# Editing a nanobody against tRNA 2-thiouridine synthesizing protein A

The target was tRNA 2-thiouridine synthesizing protein A from Actinomycetes.

Target sequence: MERLPDGAHLLRGGDLGCARLLVLLRQEAKQLPEGAVVHLETSDPIAPIDLPAWCRITGHGYLGPVEDEGVPRYGVRLSPVAKATDPQFPWRVVG

Starting nanobody, numbered sequentially along the chain: EVQLVESGGGLVQPGGSLRLSCAASDYISSFFGVGWYRQAPGKGREFVAAIYINGDTYYADSVKGRFTISRDNSKNTVYLQMNSLRAEDTAVYYCAALDLDYYGERYWGQGTQVTVSS

This is the structural model for those sequences.
């Protein structure tokens, strides 16, 4: 996961959909500090609708759209008390 | 695989009401979210409203206070109650669902026409 100058972490999705990015985020977040901010980069036009809902259901913080370089980016603040998700099905909350 | 069937569209006068239904071929409790989108002639598809598995609802600013999304698990149906309809609400309305066991694209219905005209 790429580190940005402001201390946030960038997860580049390219043409990957929001669901695949959230699977990758689950895996990558294991190595991040508490309260880390991640910028999810994706061209999925539905991401700005689904991400706030996912954050509310899991307990992560949704930060909205953030500065990008041509592909939209959305900010998420990871919470240590958030509910876990399934390793393969990010919409399925397990804890 | 999943089939979504919209109904309840029609012709209505400005200020009128319609209730759209989205019936699913699978249990709606198996979806992370179900939503309504609309497309007017010559425009892109825009988000209208969504209801998520935890019961939370989201609305586009243009419909807040006029439209209400709800679900009835016993009838396996999601509803969009549309009040105070305006000419600008004229569009084909699509139901879309996000399956818990699938992280690809949404399943989409065929659409139902809503026409608001005097």
């Amino acid at each position: 996961m790429e580190r940005l100058p402001d201390g946030a972490h960038l997860l580049r999705g390219g043409d990957l959909g929001c669901a695949r990015l959230l699977v990758l985020l689950r895996q990558e977040a294991k190595q991040l500090p508490e309260g880390a901010v991640v910028h999810l980069e994706t061209s999925d036009p539905i991401a700005p609708i689904d991400l706030p809902a996912w954050c509310r259901i899991t307990g992560h913080g949704y930060l909205g759209p953030v500065e990008d370089e041509g592909v939209p980016r959305y900010g998420v603040r990871l919470s240590p008390v958030a509910k876990a998700t399934d390793p393969q099905f990010p919409w399925r909350v397990v804890g | 695989e999943v089939q979504l069937v919209e109904s309840g569209g029609g012709l209505v006068q400005p200020g009128g009401s319609l209730r759209l239904s989205c019936a699913a071929s699978d249990y709606i409790s198996s979806f992370f979210g179900v939503g309504w989108y609309r497309q007017a002639p010559g425009k892109g598809r825009e988000f209208v409203a969504a209801i998520y598995i935890n019961g939370d609802t989201y609305y586009a600013d243009s419909v807040k206070g006029r439209f209400t999304i709800s679900r009835d698990n016993s009838k396996n149906t999601v509803y969009l109650q549309m009040n105070s309809l305006r000419a600008e609400d004229t569009a084909v309305y699509y139901c879309a669902a996000l399956d818990l066991d699938y992280y690809g694209e949404r399943y989409w219905g065929q659409g139902t026409q809503v026409t608001v005209s005097s």

All structures and binding effects described here came from calculation rather than experiment.

Variant 1. The edit Asp101Glu lengthened an acid in the binder's CDR3 loop that formed a salt bridge with target Arg92. It was predicted to be harmless but no improvement, so the starting design remained the template for further edits. Glutamate kept the bridge, suggesting that either length could deliver the charge.

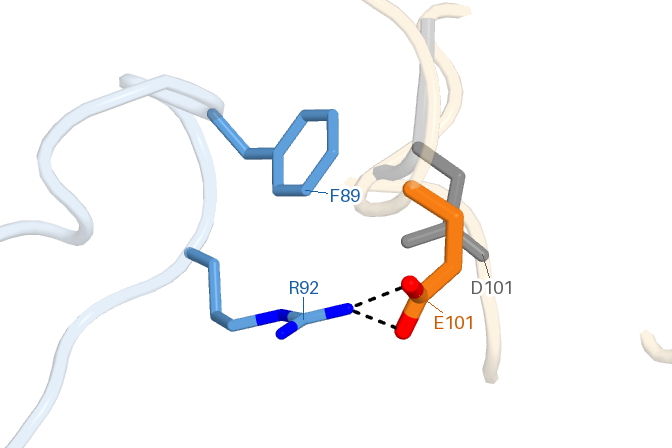
Asp101Glu beside target Phe89 and Arg92, with the old side chain gray, the new one orange and target residues blue. Throughout, dashed lines are the polar contacts of just the one model drawn; the text follows the consensus of the predictions, so the two can differ.

Variant 2. Phe32Met in CDR1 was paired with Asn54Ile in CDR2. Phe32 had rested against target Trp54, Ile57 and Trp91, and Asn54 against Ile57. The pair ranked worse and was dropped. The model could not place this binder reliably, leaving the cause uncertain, though flexible methionine may have been a poor substitute for a flat ring.

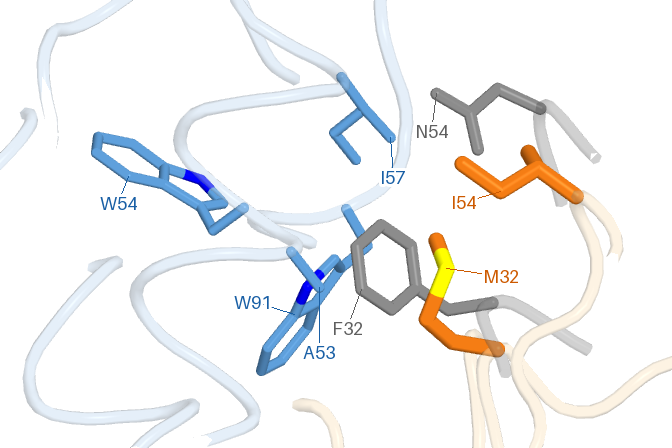
Phe32Met and Asn54Ile with target Ala53, Trp54, Ile57 and Trp91.

Variant 3. Asp99Val replaced a CDR3 acid that only grazed target Trp91. The calculation favored the edit, and it entered the template. Valine also only grazed Trp91, so its contacts did not explain the gain. Its branched side chain may have influenced the loop's shape.

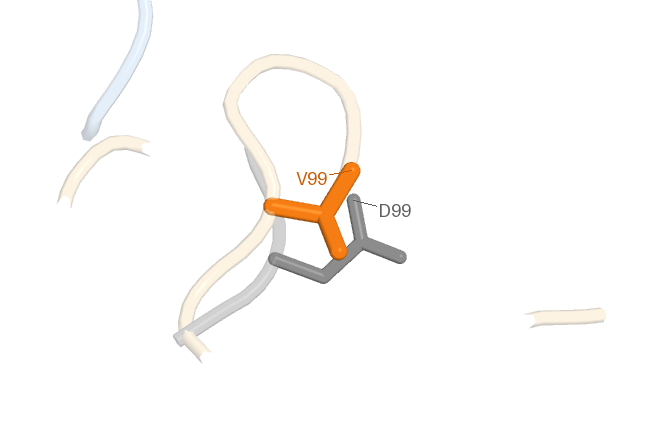
Asp99Val, with no target residue near enough to be drawn.

Variant 4. Leu100Ile and Tyr103Ala were made together in CDR3. In the template, Leu100 lay against target Trp91, while Tyr103 touched target Arg20, Val23, Gln88, Phe89 and Pro90. The variant ranked better, and both edits were kept. Ile100 now leaned on target Arg92, and Ala103 retained only Phe89. Tyrosine's broad contact was apparently dispensable, although neither edit could be credited alone.

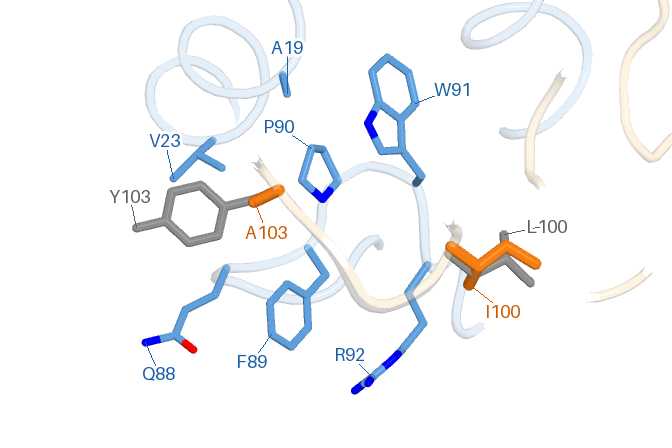
Leu100Ile and Tyr103Ala with target Val23 and the loop from Gln88 to Arg92.

Variant 5. Tyr58Arg changed a CDR2 ring that sat against Ala53 in a target helix. The edit was predicted to be harmful, and tyrosine stayed. Arginine instead made hydrogen bonds to the backbone of target Pro48 and Ile49. These probably did not repay the lost packing and the cost of drawing a charge out of water.

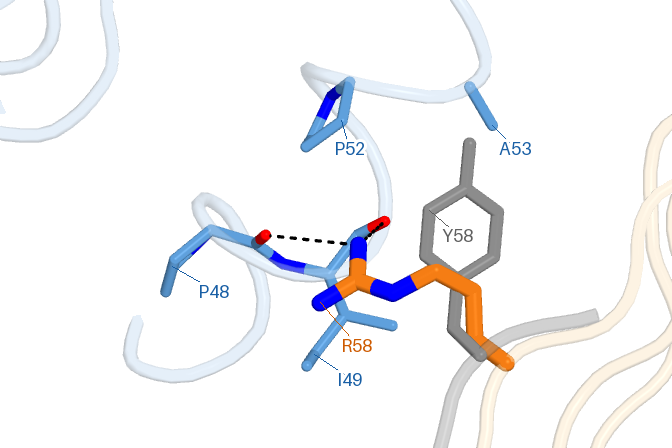
Tyr58Arg with target Pro48, Ile49, Pro52 and Ala53.

Variant 6. Ile53Ser altered a CDR2 residue at the fringe of target Ile57, while Ile100Leu restored leucine where isoleucine met target Arg92. This combination ranked far worse and was discarded. No dependable binding arrangement emerged, so the loss could not be traced to either edit.

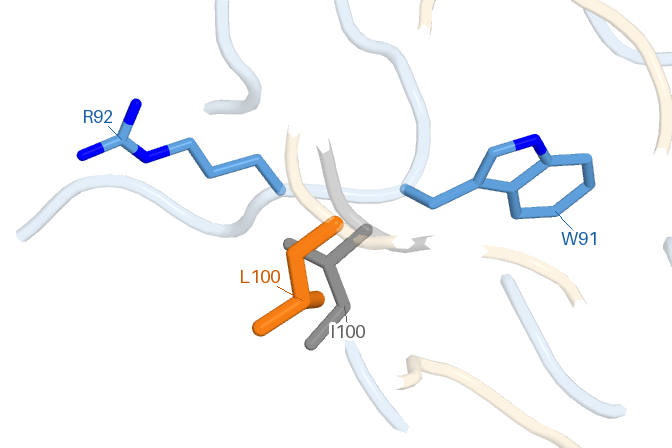
Ile100Leu with target Trp91 and Arg92.

Variant 7. Tyr102Asp and Ala103His changed neighbors in CDR3. Tyr102 had brushed target Phe89 and Trp91, and Ala103 had rested on Phe89. By the model, the variant was more likely to bind, and it became the template. Asp102 lightly touched target Phe89 and Pro90, His103 stayed against Phe89, and the backbone of binder Gly104 gained a hydrogen bond to target Trp91. Together the edits may have settled CDR3 more closely against this target loop.

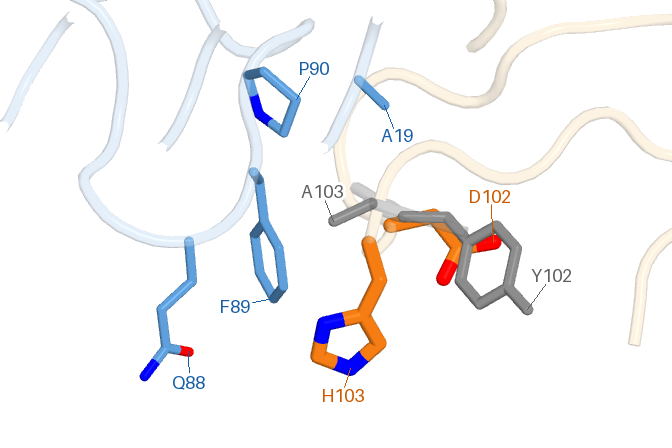
Tyr102Asp and Ala103His with target Ala19, Gln88, Phe89 and Pro90.

Variant 8. Ile100Leu was next combined with Asp102Glu. Ile100 had contacted target Arg92, and Asp102 had skimmed target Phe89 and Pro90. The calculation disfavored the pair, leaving the template unchanged. The binder shifted, bringing Leu100 onto target Ala19 and Leu22 and Glu102 just within reach of Val23. New contacts arose elsewhere too, but they probably could not offset losing binder Asp101's salt bridge and the contacts of binder Leu98 and Gly104 with target Trp91.

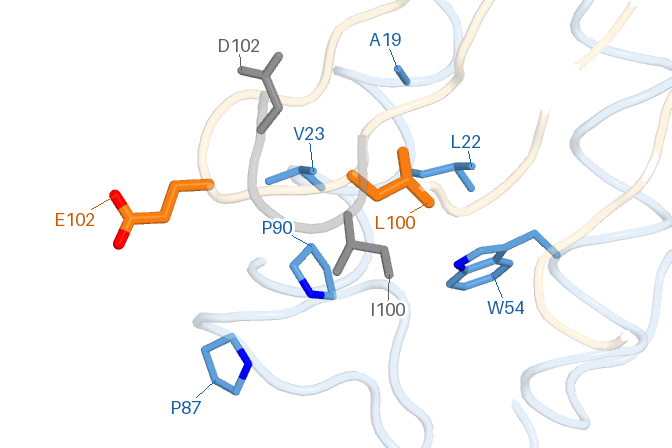
Ile100Leu and Asp102Glu near target Ala19, Leu22, Val23 and Pro90, with the old binder laid onto the new pose.

Variant 9. Asp102Gly came with Arg106Tyr. Asp102 had only slight contact with target Phe89 and Pro90, whereas Arg106 lay on target Ile46 and formed a salt bridge with target Asp50. The edits were predicted to be very harmful and were not kept. No reliable complex was obtained. Tyrosine could not have supplied the bridge's positive charge, and glycine may also have loosened the loop.

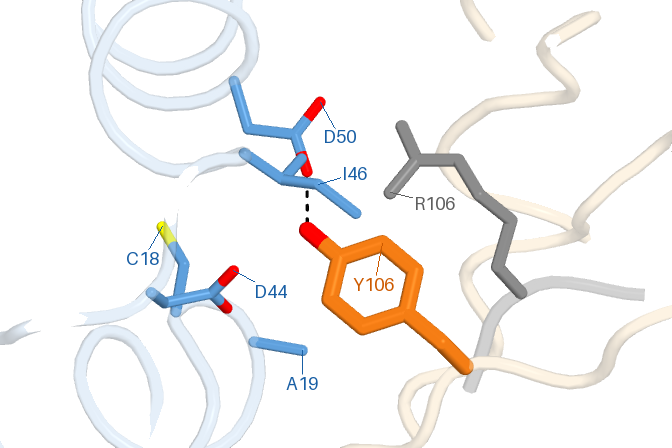
Arg106Tyr with target Cys18, Ala19, Asp44, Ile46 and Asp50.

Variant 10. Phe32Tyr and Ile53Thr each introduced a hydroxyl. Phe32 had nestled among target Trp54, Ile57 and Trp91, and Ile53 had scarcely reached Ile57. The variant was far less likely to bind, by the model, and was set aside. Its placement was uncertain, but a polar group pushed into that hydrophobic patch was one plausible cause.

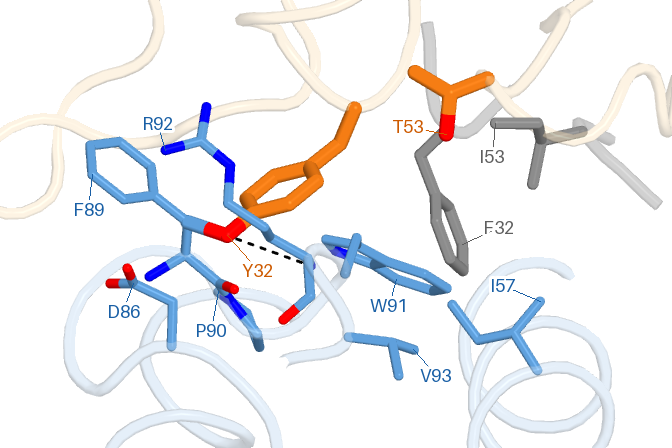
Phe32Tyr and Ile53Thr with target residues including Ile57, Phe89, Trp91 and Val93.

Variant 11. Phe32Lys replaced the same ring among target Trp54, Ile57 and Trp91, while Tyr58Trp enlarged the residue on target Ala53. The calculation strongly disfavored the pair, and neither edit was retained. Without a trustworthy structure, a buried lysine charge and crowding by the new tryptophan both remained possible explanations.

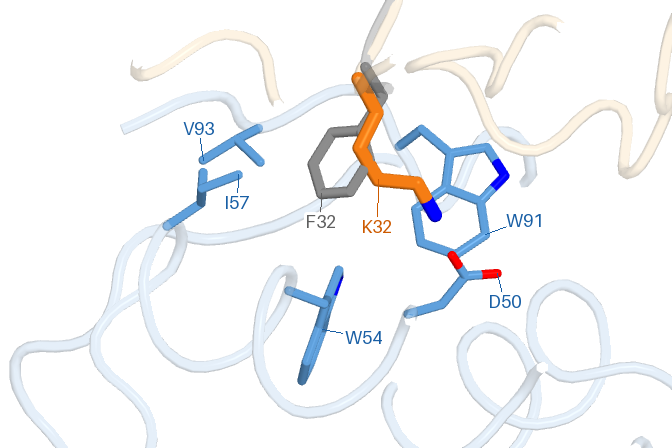
Phe32Lys near target Asp50, Trp54, Ile57 and Trp91, with the variant laid onto the earlier design's pose.

Variant 12. Phe32Ile, made alone, put a branched hydrophobic side chain where the ring had met target Trp54, Ile57 and Trp91. It ranked far worse, so phenylalanine stayed. Isoleucine reached only Trp91, and binder Gly104 lost its hydrogen bond, although binder Tyr52 and Tyr58 gained contacts. Hydrophobicity alone seemed insufficient, as spanning this patch probably took the ring's size and shape.

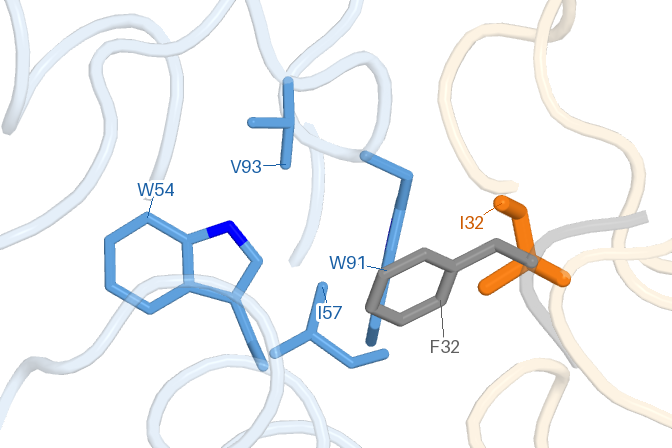
Phe32Ile with target Trp54, Ile57, Trp91 and Val93.

Variant 13. Asn54Gln extended the binder amide that touched target Ile57. The edit was predicted to be harmful and was left out. Glutamine kept that contact and added a hydrogen bond to target Arg56, while nearby packing rearranged, with binder Tyr58 moving from target Ala53 to Pro52. The rearrangement, or the need to order a longer side chain, may have cost more than the bond returned.

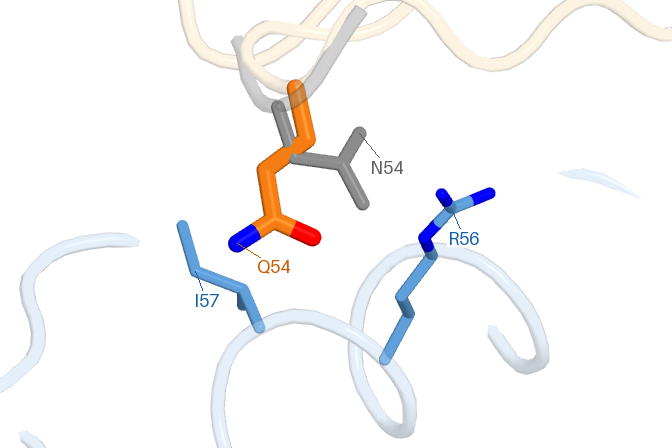
Asn54Gln with target Arg56 and Ile57.

Variant 14. His103Ile and Gly104Arg changed the residue lying on target Phe89 and the one whose backbone bonded to target Trp91. The variant ranked worse, and the template stood. Ile103 turned to target Arg20, and Arg104 made only glancing contact with Trp91. Binder Glu105 gained packing on target Gly17 and hydrogen bonds to the backbone of Cys18 and Ala19, apparently too little to replace the hold on the target loop.

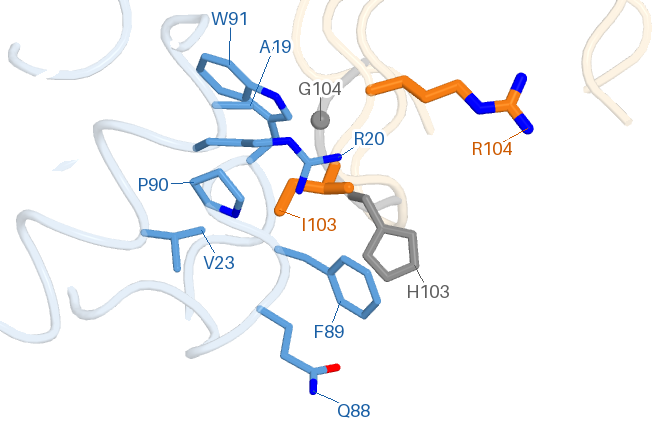
His103Ile and Gly104Arg with target residues including Ala19, Arg20, Phe89 and Trp91.

Variant 15. Leu98Asn was joined by Glu105Arg. Leu98 had pressed against target Trp91, while Glu105 had no consistent target partner. By the model, this variant was less likely to bind, and it was not carried forward. Asn98 still touched Trp91 and added a hydrogen bond to target Asp50, while Arg105 found no lasting contact. Binder Gly104's hydrogen bond disappeared again, which may have contributed.

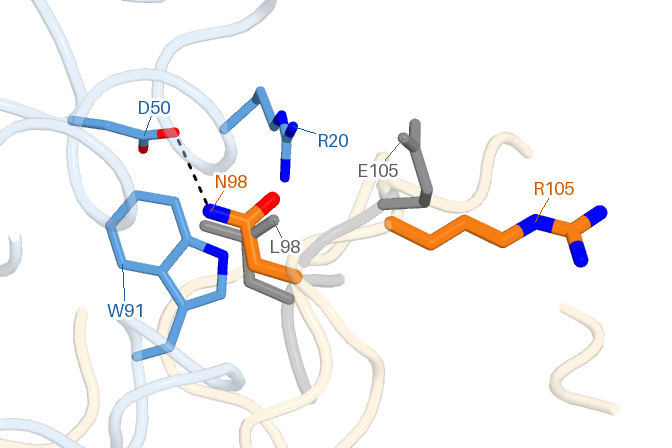
Leu98Asn and Glu105Arg with target Arg20, Asp50 and Trp91.

Variant 16. Tyr58Arg and Arg106Ala replaced the ring on target Ala53 and the arginine that engaged target Ile46 and Asp50. The pair was strongly disfavored by the calculation and was dropped. The binder could not be positioned with confidence. Because Tyr58Arg alone had cost less on an earlier template, removing Arg106 probably added to the damage.

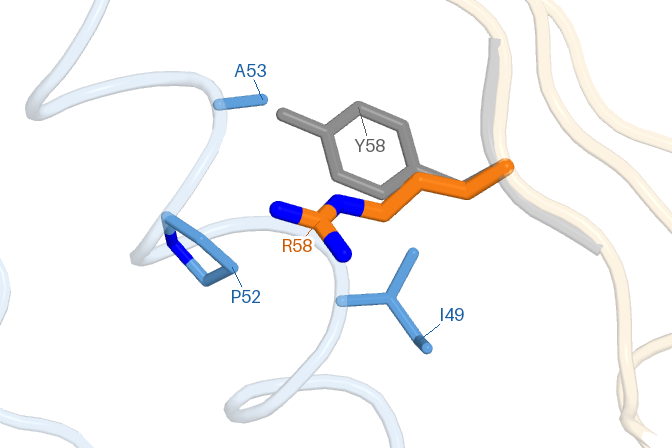
Tyr58Arg near target Ile49, Pro52 and Ala53, with the variant laid onto the earlier design's pose.

The best design was variant 7, which carried Asp99Val, Leu100Ile, Tyr102Asp and Tyr103His relative to the start. It ranked far better than the starting nanobody, and its interface was predicted with moderate confidence.

Final sequence: EVQLVESGGGLVQPGGSLRLSCAASDYISSFFGVGWYRQAPGKGREFVAAIYINGDTYYADSVKGRFTISRDNSKNTVYLQMNSLRAEDTAVYYCAALVIDDHGERYWGQGTQVTVSS

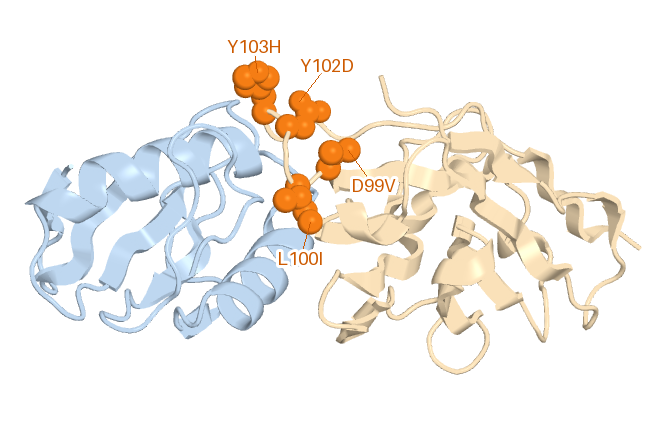
The whole final complex, with the target pale blue, the binder pale orange and the side chains that differ from the start as orange spheres.

The predictions favored a binder that held both the target's helical face from Ile49 to Ile57 and its loop from Phe89 to Arg92. The clearest preference was for phenylalanine at binder position 32, spanning target Trp54, Ile57 and Trp91. Along the helix, single edits supported a short amide at binder position 54 and tyrosine at 58. Salt bridges joined binder Arg106 to target Asp50 and either acid at binder position 101 to target Arg92, though Arg106 was only ever changed alongside another residue. Binder Tyr37, Phe47 and Tyr52 added aromatic packing and binder Asp56 paired with target Arg56, but these went untested.

At the target loop, the favored binder placed hydrophobic Leu98 on Trp91, Ile100 on Arg92 and the His103 ring on Phe89, with the Gly104 backbone bonded to Trp91. That evidence came from paired edits, whereas valine at binder position 99 was favored on its own despite making little contact. The predictions argued against replacing the binder's Phe32 ring, removing its salt bridges or disturbing its Gly104 bond. They also argued against trading established packing for new hydrogen bonds, which repeatedly appeared in variants that ranked worse.